Reshaping an antibody Fv against the toxin CcdB

The target, CcdB from Alphaproteobacteria: MARFDVHRDRDGSLLLDVQTDSLPYLAIRLMVPLFAIEVAPHPLIATLNPVFQFAGGEVAMMTQYAGAVPQKVLGPVLGSLAAEACAIGRALDMLITGI

The starting Fv, heavy chain (HC) and light chain (LC): VH: EVKLHQSGAELVNPGASVKISCKAPGYIEKNSVIEWVKQRPGHGLEWIGEIIILINLINYNEKFKDKATFTADTSSNTAYMQLSSLTSDDSAVYYCAKDMFDYWGQGTTVTVSS VL: DIELTQSPSSMYASLGERVTITCKASQDISNKLNWFQQKPGKSPKTLIYHADTLADGVPSRFSGSGSGQDYSLIISSLEFEDMGIYYCLQGYKLPLTFGGGTKLELK

Structure prediction before any mutation:
């Protein structure tokens, strides 16, 4: 399991792994839901809810819905958003610190 | 207790297409993932891909991206897989599955005539 | 793609015998391994998920173990109804991949 991996759970919900790779032994990972842009609540706050291309569509990072998920219940990795690390980092900083 | 029902066996000519249906008794939920699997004698099981029903997100195994097309009709609770440009290598039993393979369809045998 | 190598490819066993089937992944799959049983003319049936969790309705003589790359399915005391083909599947990342199968036959 790696930071920036996108998992789907058994229901098909997309979860972005935002936890540091320096803590691989924790049984819980911090995950952020990704909503298809078509079903995401609007308006999106640009820095807080960045939009990415993923799996042939657009997904919004719903940073304010971040939560802890046990590692053992995570579904398969579909891909990675590591290329978006800066935007993801800014979204998390906005949630936590307001900057 | 939940069983998936697939359409019946198909005997088809080379170069044709076939569309296999997969229906849950009662209801395919908005947040369902339907997996498709191929089984040939001597080749075991191969994952073809999946469809995430709510968002119509489709993940194909690269091996099958030019062969299979997934669709779904939530009003009839049915997922579909279309196989195109059939050859003898496509003769197999095809399964659908749900909830990370907790529920399997009964299989659909496709036979491509020589 | 993650390859799964099952061993043995086929075997014969006697009623009451302890049977072990192995599945080796080409990389660490973090216990995201499922086991399936398929009887002739039937669809596969889930036995074990997450390496060691018994699926509902599966007899307790079945168990799973392993971690990292190395996993095993164990039948503690073989019964006649256990004949068939056993497959492993990794659910760690796409594409999902199956092992080659193990055919279990009665002596």
């Amino acid at each position: 399991m790696a930071r920036f991996d996108v998992h789907r759970d058994r229901d098909g919900s997309l979860l972005l792994d935002v936890q540091t790779d320096s803590l691989p032994y924790l049984a819980i990972r911090l995950m952020v839901p990704l909503f298809a842009i078509e079903v995401a609540p609007h308006p999106l706050i640009a820095t807080l809810n960045p939009v990415f291309q993923f799996a042939g569509g657009e997904v919004a990072m719903m940073t304010q819905y971040a939560g802890a998920v046990p590692q053992k219940v995570l579904g398969p990795v579909l891909g990675s958003l590591a290329a978006e690390a800066c935007a993801i980092g800014r979204a998390l900083d906005m949630l936590i610190t307001g900057i | 207790e939940v069983k998936l029902h697939q359409s019946g066996a198909e005997l088809v000519n080379p170069g044709a297409s076939v569309k296999i249906s997969c229906k849950a008794p009662g209801y395919i939920e908005k947040n369902s993932v339907i997996e498709w699997v191929k089984q040939r004698p001597g080749h075991g099981l191969e994952w073809i891909g999946e469809i995430i029903i709510l968002i119509n997100l489709i993940n194909y195994n690269e091996k099958f991206k030019d062969k299979a097309t997934f669709t779904a009709d939530t009003s009839s609770n049915t997922a579909y897989m279309q196989l195109s440009s059939l050859t003898s290598d496509d003769s197999a039993v095809y399964y659908c599955a749900k909830d990370m393979f907790d529920y399997w369809g009964q299989g659909t045998t496709v036979t491509v005539s020589s | 793609d993650i390859e799964l190598t099952q061993s043995p490819s086929s075997m014969y066993a006697s009623l009451g015998e302890r049977v072990t089937i192995t599945c080796k992944a080409s990389q660490d799959i973090s216990n995201k391994l499922n086991w399936f049983q398929q009887k002739p003319g039937k669809s596969p049936k889930t036995l074990i998920y997450h390496a060691d969790t018994l699926a509902d309705g599966v007899p307790s003589r079945f168990s799973g173990s392993g971690s990292g790359q190395d996993y095993s399915l164990i039948i503690s005391s073989l019964e006649f109804e256990d004949m068939g083909i056993y497959y492993c599947l990794q659910g760690y990342k796409l594409p999902l991949t199956f092992g080659g199968g193990t055919k279990l036959e009665l002596k």

Numbering runs sequentially along each chain, and residues without an HC or LC label belong to the target. The site has a charged side, the strand and loop from Arg8 to Gly12, and a more apolar side around Pro76, Val77 and Leu78. The HC faces the first, with HC Glu35 and HC Glu50 pairing with Arg8, while the LC meets the second and hydrogen-bonds to the Val77 backbone. All structures and binding outcomes here come from computational prediction, and none has been measured. Each variant is compared with the reference, the best design up to that point.

We begin in CDR-L3 with LC Tyr92→Phe/LC Leu96→Ile. The tyrosine hydrogen-bonds to the backbones of Met1 and Val77, and the leucine rests on Pro76. The variant is predicted to bind far more weakly. LC Phe92 keeps the main-chain bond to Val77 but has no hydroxyl to offer Met1, and LC Ile96 leaves Pro76 and only grazes Arg8. Either loss could be responsible.

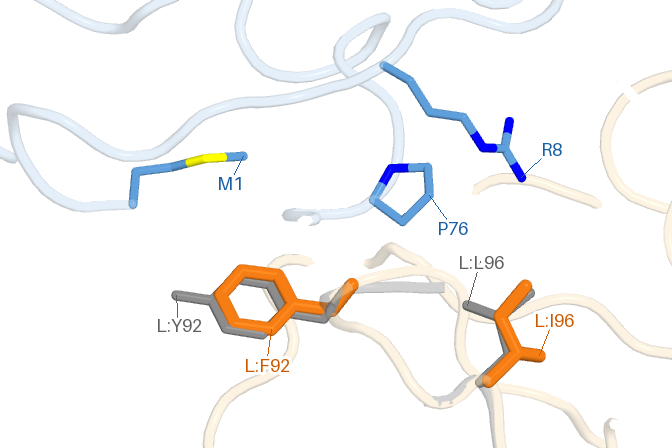
LC Tyr92→Phe/LC Leu96→Ile with target Met1, Arg8 and Pro76, the old side chains in gray, the new in orange and the target in blue. Throughout, dashed lines are the polar contacts of just the one model drawn; a bond that most other predictions lack is treated as absent in the text.

LC Gly91→Asp adds a carboxylate where the glycine just brushes Gly75 and Pro76. Predicted binding is about the same, and the starting design remains the reference. The aspartate makes equally marginal contact, so it seems to be accommodated without finding a partner.

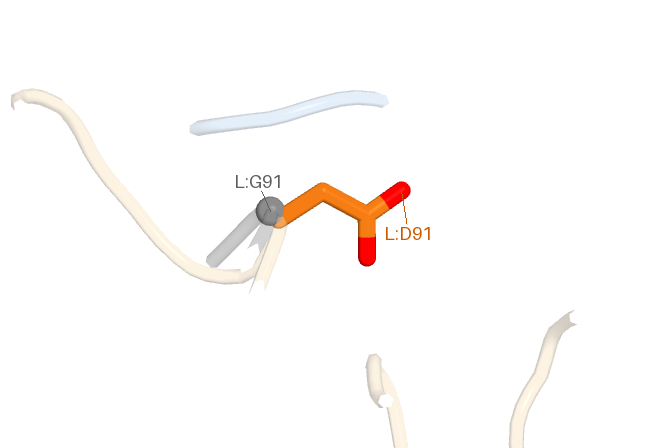
LC Gly91→Asp, with no target residue close enough to be drawn.

In HC Val33→Ser/HC Ile52→Tyr/HC Ile55→Val/LC Leu96→Phe, the old residues all make apolar contacts: HC Val33 with Arg8, HC Ile52 with Arg8 and Gly12, HC Ile55 with Ala36 and LC Leu96 with Pro76. This Fv is much less likely to bind, by the model, and cannot be placed reliably on the target. Shrinking some side chains while introducing aromatic rings may spoil the fit, but there are no trustworthy contacts to show where.

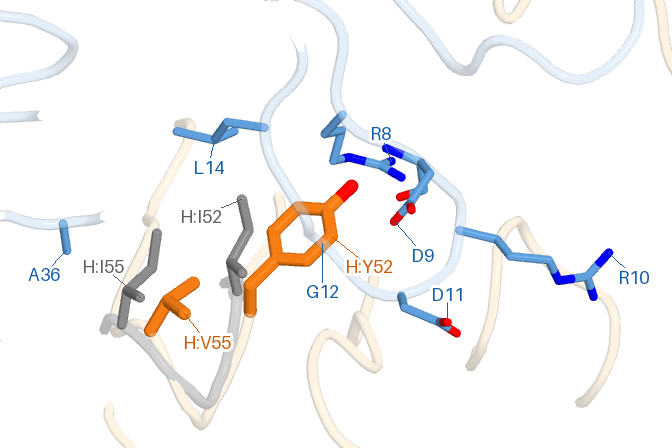
HC Ile55→Val and HC Ile52→Tyr laid onto the reference pose, near target Arg8, Gly12, Leu14 and Ala36.

LC His50→Glu/LC Lys93→Arg alters a histidine at the fringe of Lys72 and a lysine lying against Val77. The result is a predicted gain, and this becomes the reference. LC Arg93 keeps the Val77 contact and adds a salt bridge to Asp5. LC Glu50 hardly reaches Lys72, though its charge suits that neighbor. Both replacements plausibly improve the electrostatic match, and their shares cannot be separated.

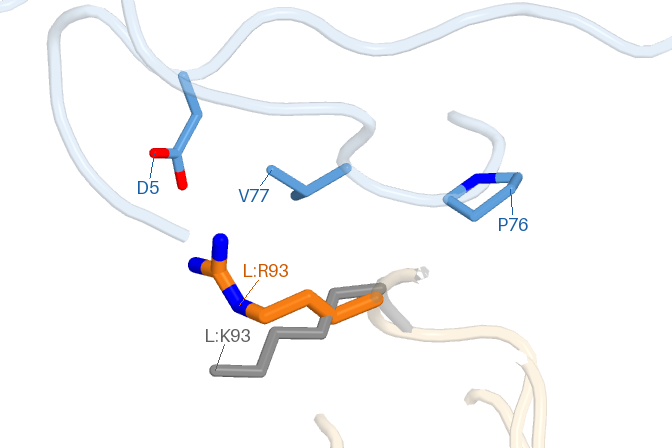
LC Lys93→Arg with target Asp5, Pro76 and Val77.

Next comes HC Asp99→Tyr/LC Lys32→Val. The aspartate's main chain hydrogen-bonds to Arg10, and the lysine bonds to the backbone of Gln71, Lys72 and Leu74. The predicted loss is large, with no dependable binding mode left. Valine cannot reproduce the lysine's bonds to the exposed carbonyls where a helix ends, and tyrosine puts bulk in place of an acid near the target's arginines. Either could be costly.

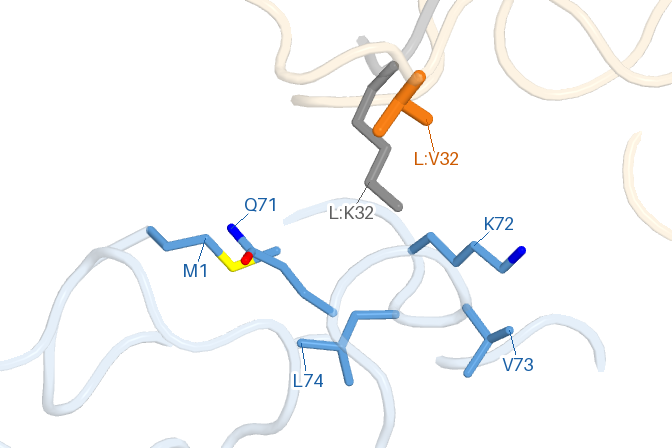
LC Lys32→Val with target Gln71, Lys72, Val73 and Leu74.

LC Leu96→Arg replaces the leucine on Pro76 and nothing else. The variant is predicted to bind much more weakly. The new guanidinium sits close to Arg8, and the main-chain bond from LC Leu94 to Val77 disappears. Repulsion between the arginines probably disturbs CDR-L3, and contacts gained elsewhere, including a salt bridge from LC Asp52 to Lys72, do not make up for it.

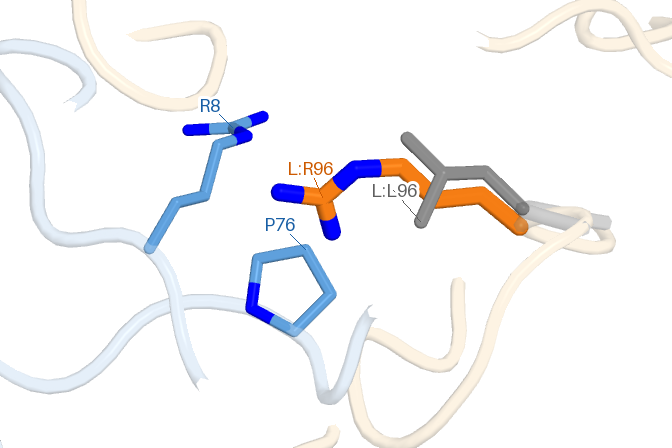
LC Leu96→Arg with target Arg8 and Pro76.

LC Leu94→Ile swaps isomers at a residue that packs against Pro76 and Leu78 and pairs its backbone with Val77. By the model this design is more likely to bind, so it takes over as the reference. The isoleucine retains the Val77 bond and the Leu78 contact but gives up Pro76. The contacts alone do not explain the gain, although a β-branched residue may favor the extended backbone needed for the pairing.

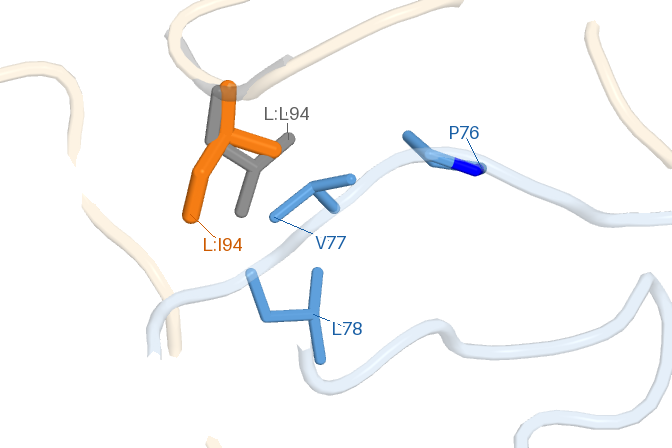
LC Leu94→Ile with target Pro76, Val77 and Leu78.

HC Glu50→Leu/HC Leu57→Arg/LC Gly91→Lys/LC Arg93→Tyr touches both chains. In the reference, HC Glu50 pairs with Arg8, HC Leu57 rests on Ala55, LC Gly91 skims Gly75 and Pro76, and LC Arg93 contacts Asp5 and Val77. A large predicted loss follows. HC Leu50 scarcely meets Arg8, HC Ile52 slips off it, and LC Tyr93 keeps only Val77, while LC Lys91 stays peripheral. HC Arg57 gains a salt bridge to Glu38 and a bond to the Glu58 backbone, but these apparently cannot offset the damage, which may center on Arg8.

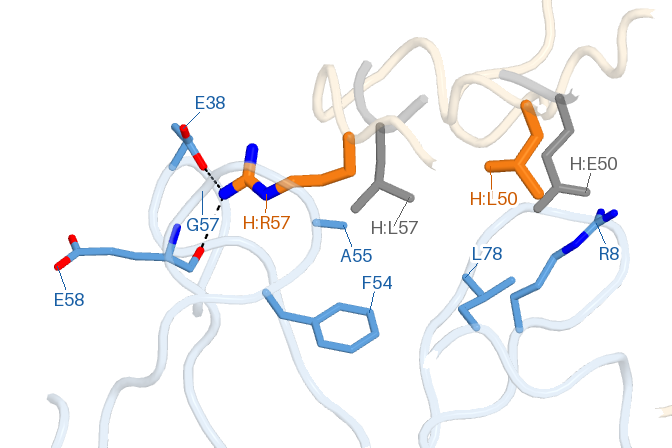
HC Leu57→Arg and HC Glu50→Leu with target Arg8, Glu38, Ala55, Gly57 and Glu58.

HC Glu50→Ile/LC Glu50→Ile removes an acid from each chain, the first paired with Arg8 and the second now lying against Lys72. The variant is less likely to bind, by the model. Each isoleucine still touches the same target residue, but the Arg8 salt bridge from this position is gone, as is the HC Ile52 contact with Arg8. Apolar packing seems a poor substitute for a complementary charge at one or both positions.

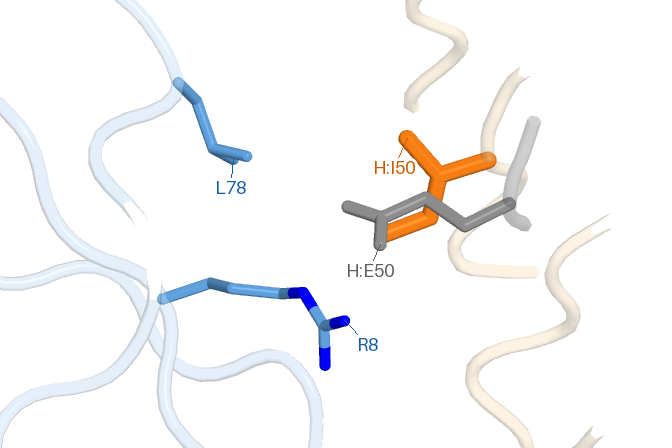
HC Glu50→Ile with target Arg8 and Leu78.

With HC Ile52→Val/HC Leu57→His/LC Tyr92→Val/LC Leu96→Arg, the residues replaced are those on Arg8 and Gly12, on Ala55, on Met1 and Val77, and on Pro76, respectively. Predicted binding is far weaker, and no pose can be trusted. LC Arg96 was damaging by itself and could be sufficient here, so we learn little about the other replacements.

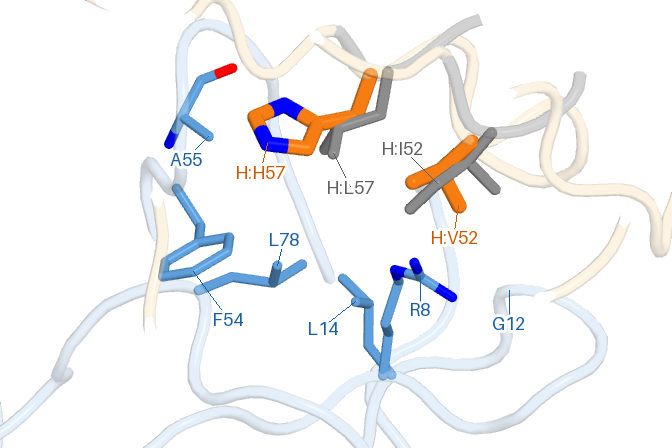
HC Ile52→Val and HC Leu57→His with target Arg8, Gly12, Leu14 and Ala55.

HC Ser32→Asp/HC Val33→Gln/HC Glu50→Ile/HC Asp102→Asn works on the charged side. The serine lightly touches Asp11, the valine and glutamate sit against Arg8, and the aspartate is the starting design's salt-bridge partner for Arg10. The model makes this variant much less likely to bind. HC Gln33 hydrogen-bonds to Arg8 and the Asp9 backbone, but HC Ile50 offers Arg8 only packing, HC Asn102 barely reaches Arg10, and HC Asp32 has no stable contact. Neutral hydrogen bonds probably cannot replace the acids facing these arginines.

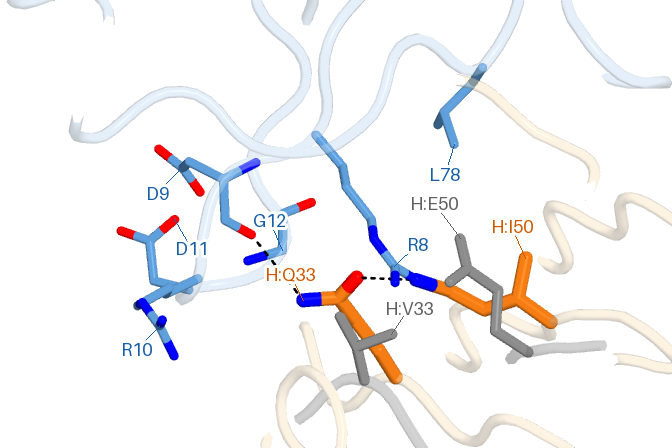
HC Val33→Gln and HC Glu50→Ile with target Arg8, Asp9 and Gly12.

In HC Ile55→Thr/HC Ile58→Thr/HC Met100→Pro/LC Arg93→Lys, HC Ile55 starts out on Leu14 and Ala36, HC Ile58 has no lasting contact, HC Met100 lies on Pro76, and LC Arg93 contacts Asp5 and Val77. This combination is predicted to bind more tightly and becomes the reference. HC Thr55 packs against Ala36 and Val39, HC Thr58 pairs its backbone with Ala55, and HC Pro100 meets Arg10. Nearby, HC Leu54 reaches Val39, HC Leu57 reaches Gly57 and HC Asn59 reaches Leu78, while HC Asp99 now pairs with Arg8.

Better seating of CDR-H2 is a plausible cause, though no replacement is tested alone. The gain comes despite some lost LC contacts, including that of LC Leu96 with Pro76. The restored LC Lys93 touches only Val77, so the Asp5 salt bridge is dispensable in this setting.

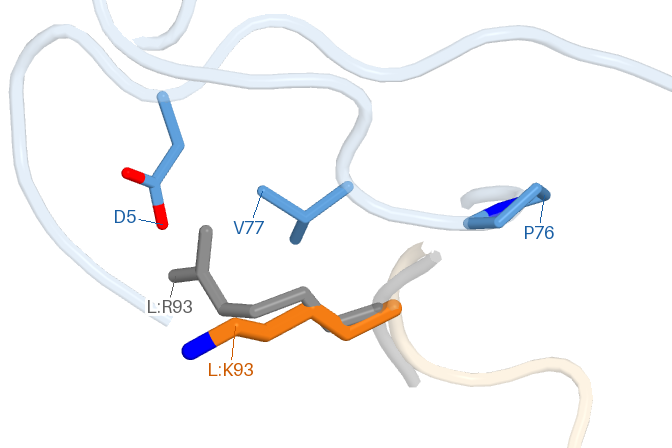
LC Arg93→Lys with target Asp5, Pro76 and Val77.

HC Leu54→Arg/LC Glu50→His changes the leucine on Val39 and the glutamate at the edge of Lys72. The outcome is a predicted loss. Neither new residue holds a contact with the target, and the salt bridge from HC Asp99 to Arg8 goes too. Arginine is likely a poor match for the apolar Val39, and removing the acid near Lys72 may contribute.

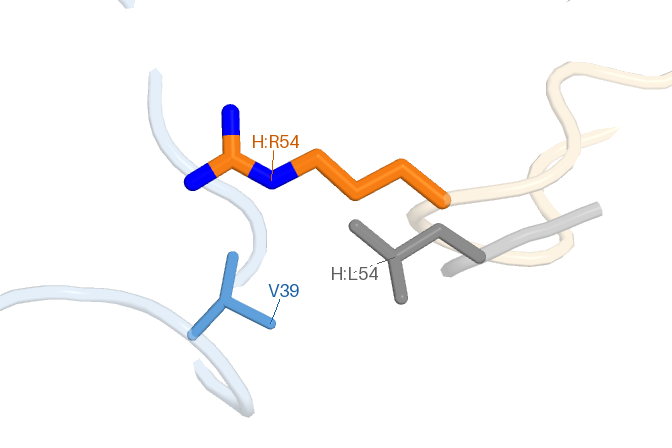
HC Leu54→Arg with target Val39.

HC Ile53→Ala trims a CDR-H2 residue with no persistent target contact. The prediction is essentially unchanged, and the reference stays. Alanine makes no contact either, which suggests the bulk is unnecessary. The HC Asp99 salt bridge again disappears, so its absence need not be costly.

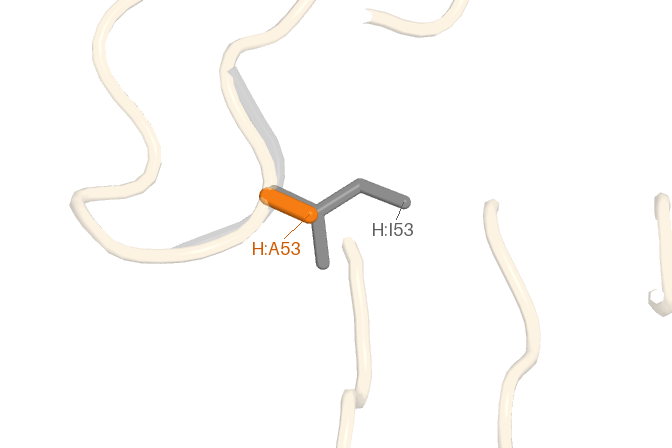
HC Ile53→Ala, with no target residue near enough to be drawn.

HC Val33→Asn/HC Asp99→Glu/HC Pro100→Thr/LC Ile94→Val replaces the valine and aspartate on Arg8, the proline on Arg10, and the isoleucine on Val77 and Leu78. The variant is predicted to bind far more weakly. HC Asn33 and LC Val94 preserve the old contacts, but HC Glu99 leaves Arg8 to pack against Arg10, which HC Thr100 only grazes. Since the HC Asp99 salt bridge can be lost without penalty, a reshaped CDR-H3 or poorer packing may matter more, though the contacts do not settle this.

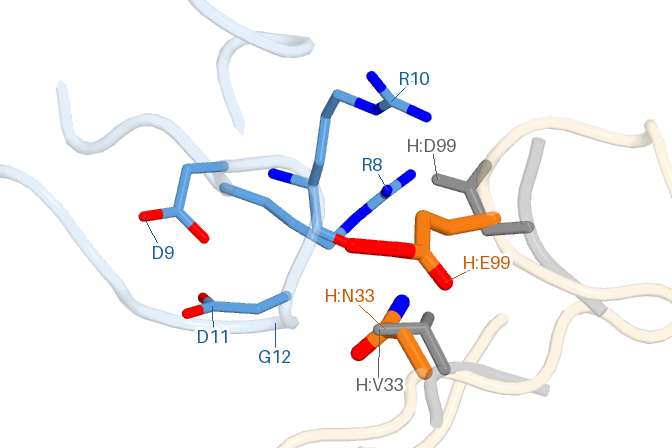
HC Val33→Asn and HC Asp99→Glu with target Arg8, Asp9 and Arg10.

The best design carries HC Ile55→Thr/HC Ile58→Thr/HC Met100→Pro/LC His50→Glu/LC Leu94→Ile. It has a confidently modelled interface and is predicted to bind much more tightly than the starting Fv.

Its sequence: VH: EVKLHQSGAELVNPGASVKISCKAPGYIEKNSVIEWVKQRPGHGLEWIGEIIILTNLTNYNEKFKDKATFTADTSSNTAYMQLSSLTSDDSAVYYCAKDPFDYWGQGTTVTVSS VL: DIELTQSPSSMYASLGERVTITCKASQDISNKLNWFQQKPGKSPKTLIYEADTLADGVPSRFSGSGSGQDYSLIISSLEFEDMGIYYCLQGYKIPLTFGGGTKLELK

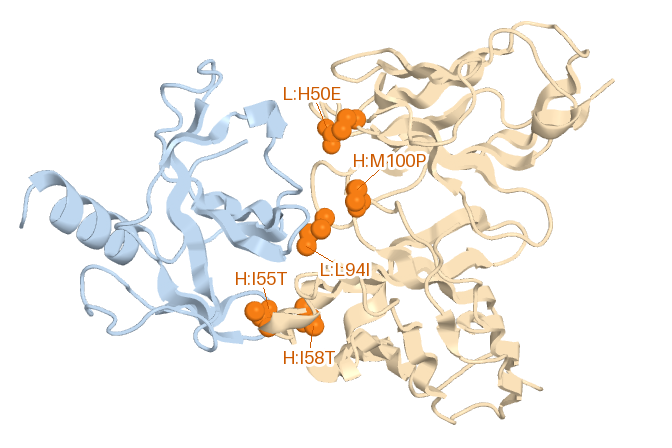
The whole final complex, with the target pale blue, the Fv pale orange and side chains that differ from the start as orange spheres.

The predictions favor a binder that surrounds Arg8 with acids, at HC Glu35 and HC Glu50, and with aliphatic packing from HC Val33 and HC Ile52. On the LC they favor main-chain pairing with Val77, isoleucine at LC 94 against Leu78, and side chains that can hydrogen-bond to the target backbone, LC Tyr92 at Met1 and LC Lys32 at Lys72 and Leu74. Threonines at HC 55 and HC 58, proline at HC 100, leucine at HC 54 and an acid at LC 50 also belong to the preferred design, though they are tested only in combinations. LC 91 accepts aspartate and HC 53 accepts alanine. The clearest thing to avoid is a positive charge at LC 96, beside Arg8, and every variant with an apolar residue at HC 50 also shows a predicted loss. New salt bridges at the rim do not appear to compensate for disturbing this center.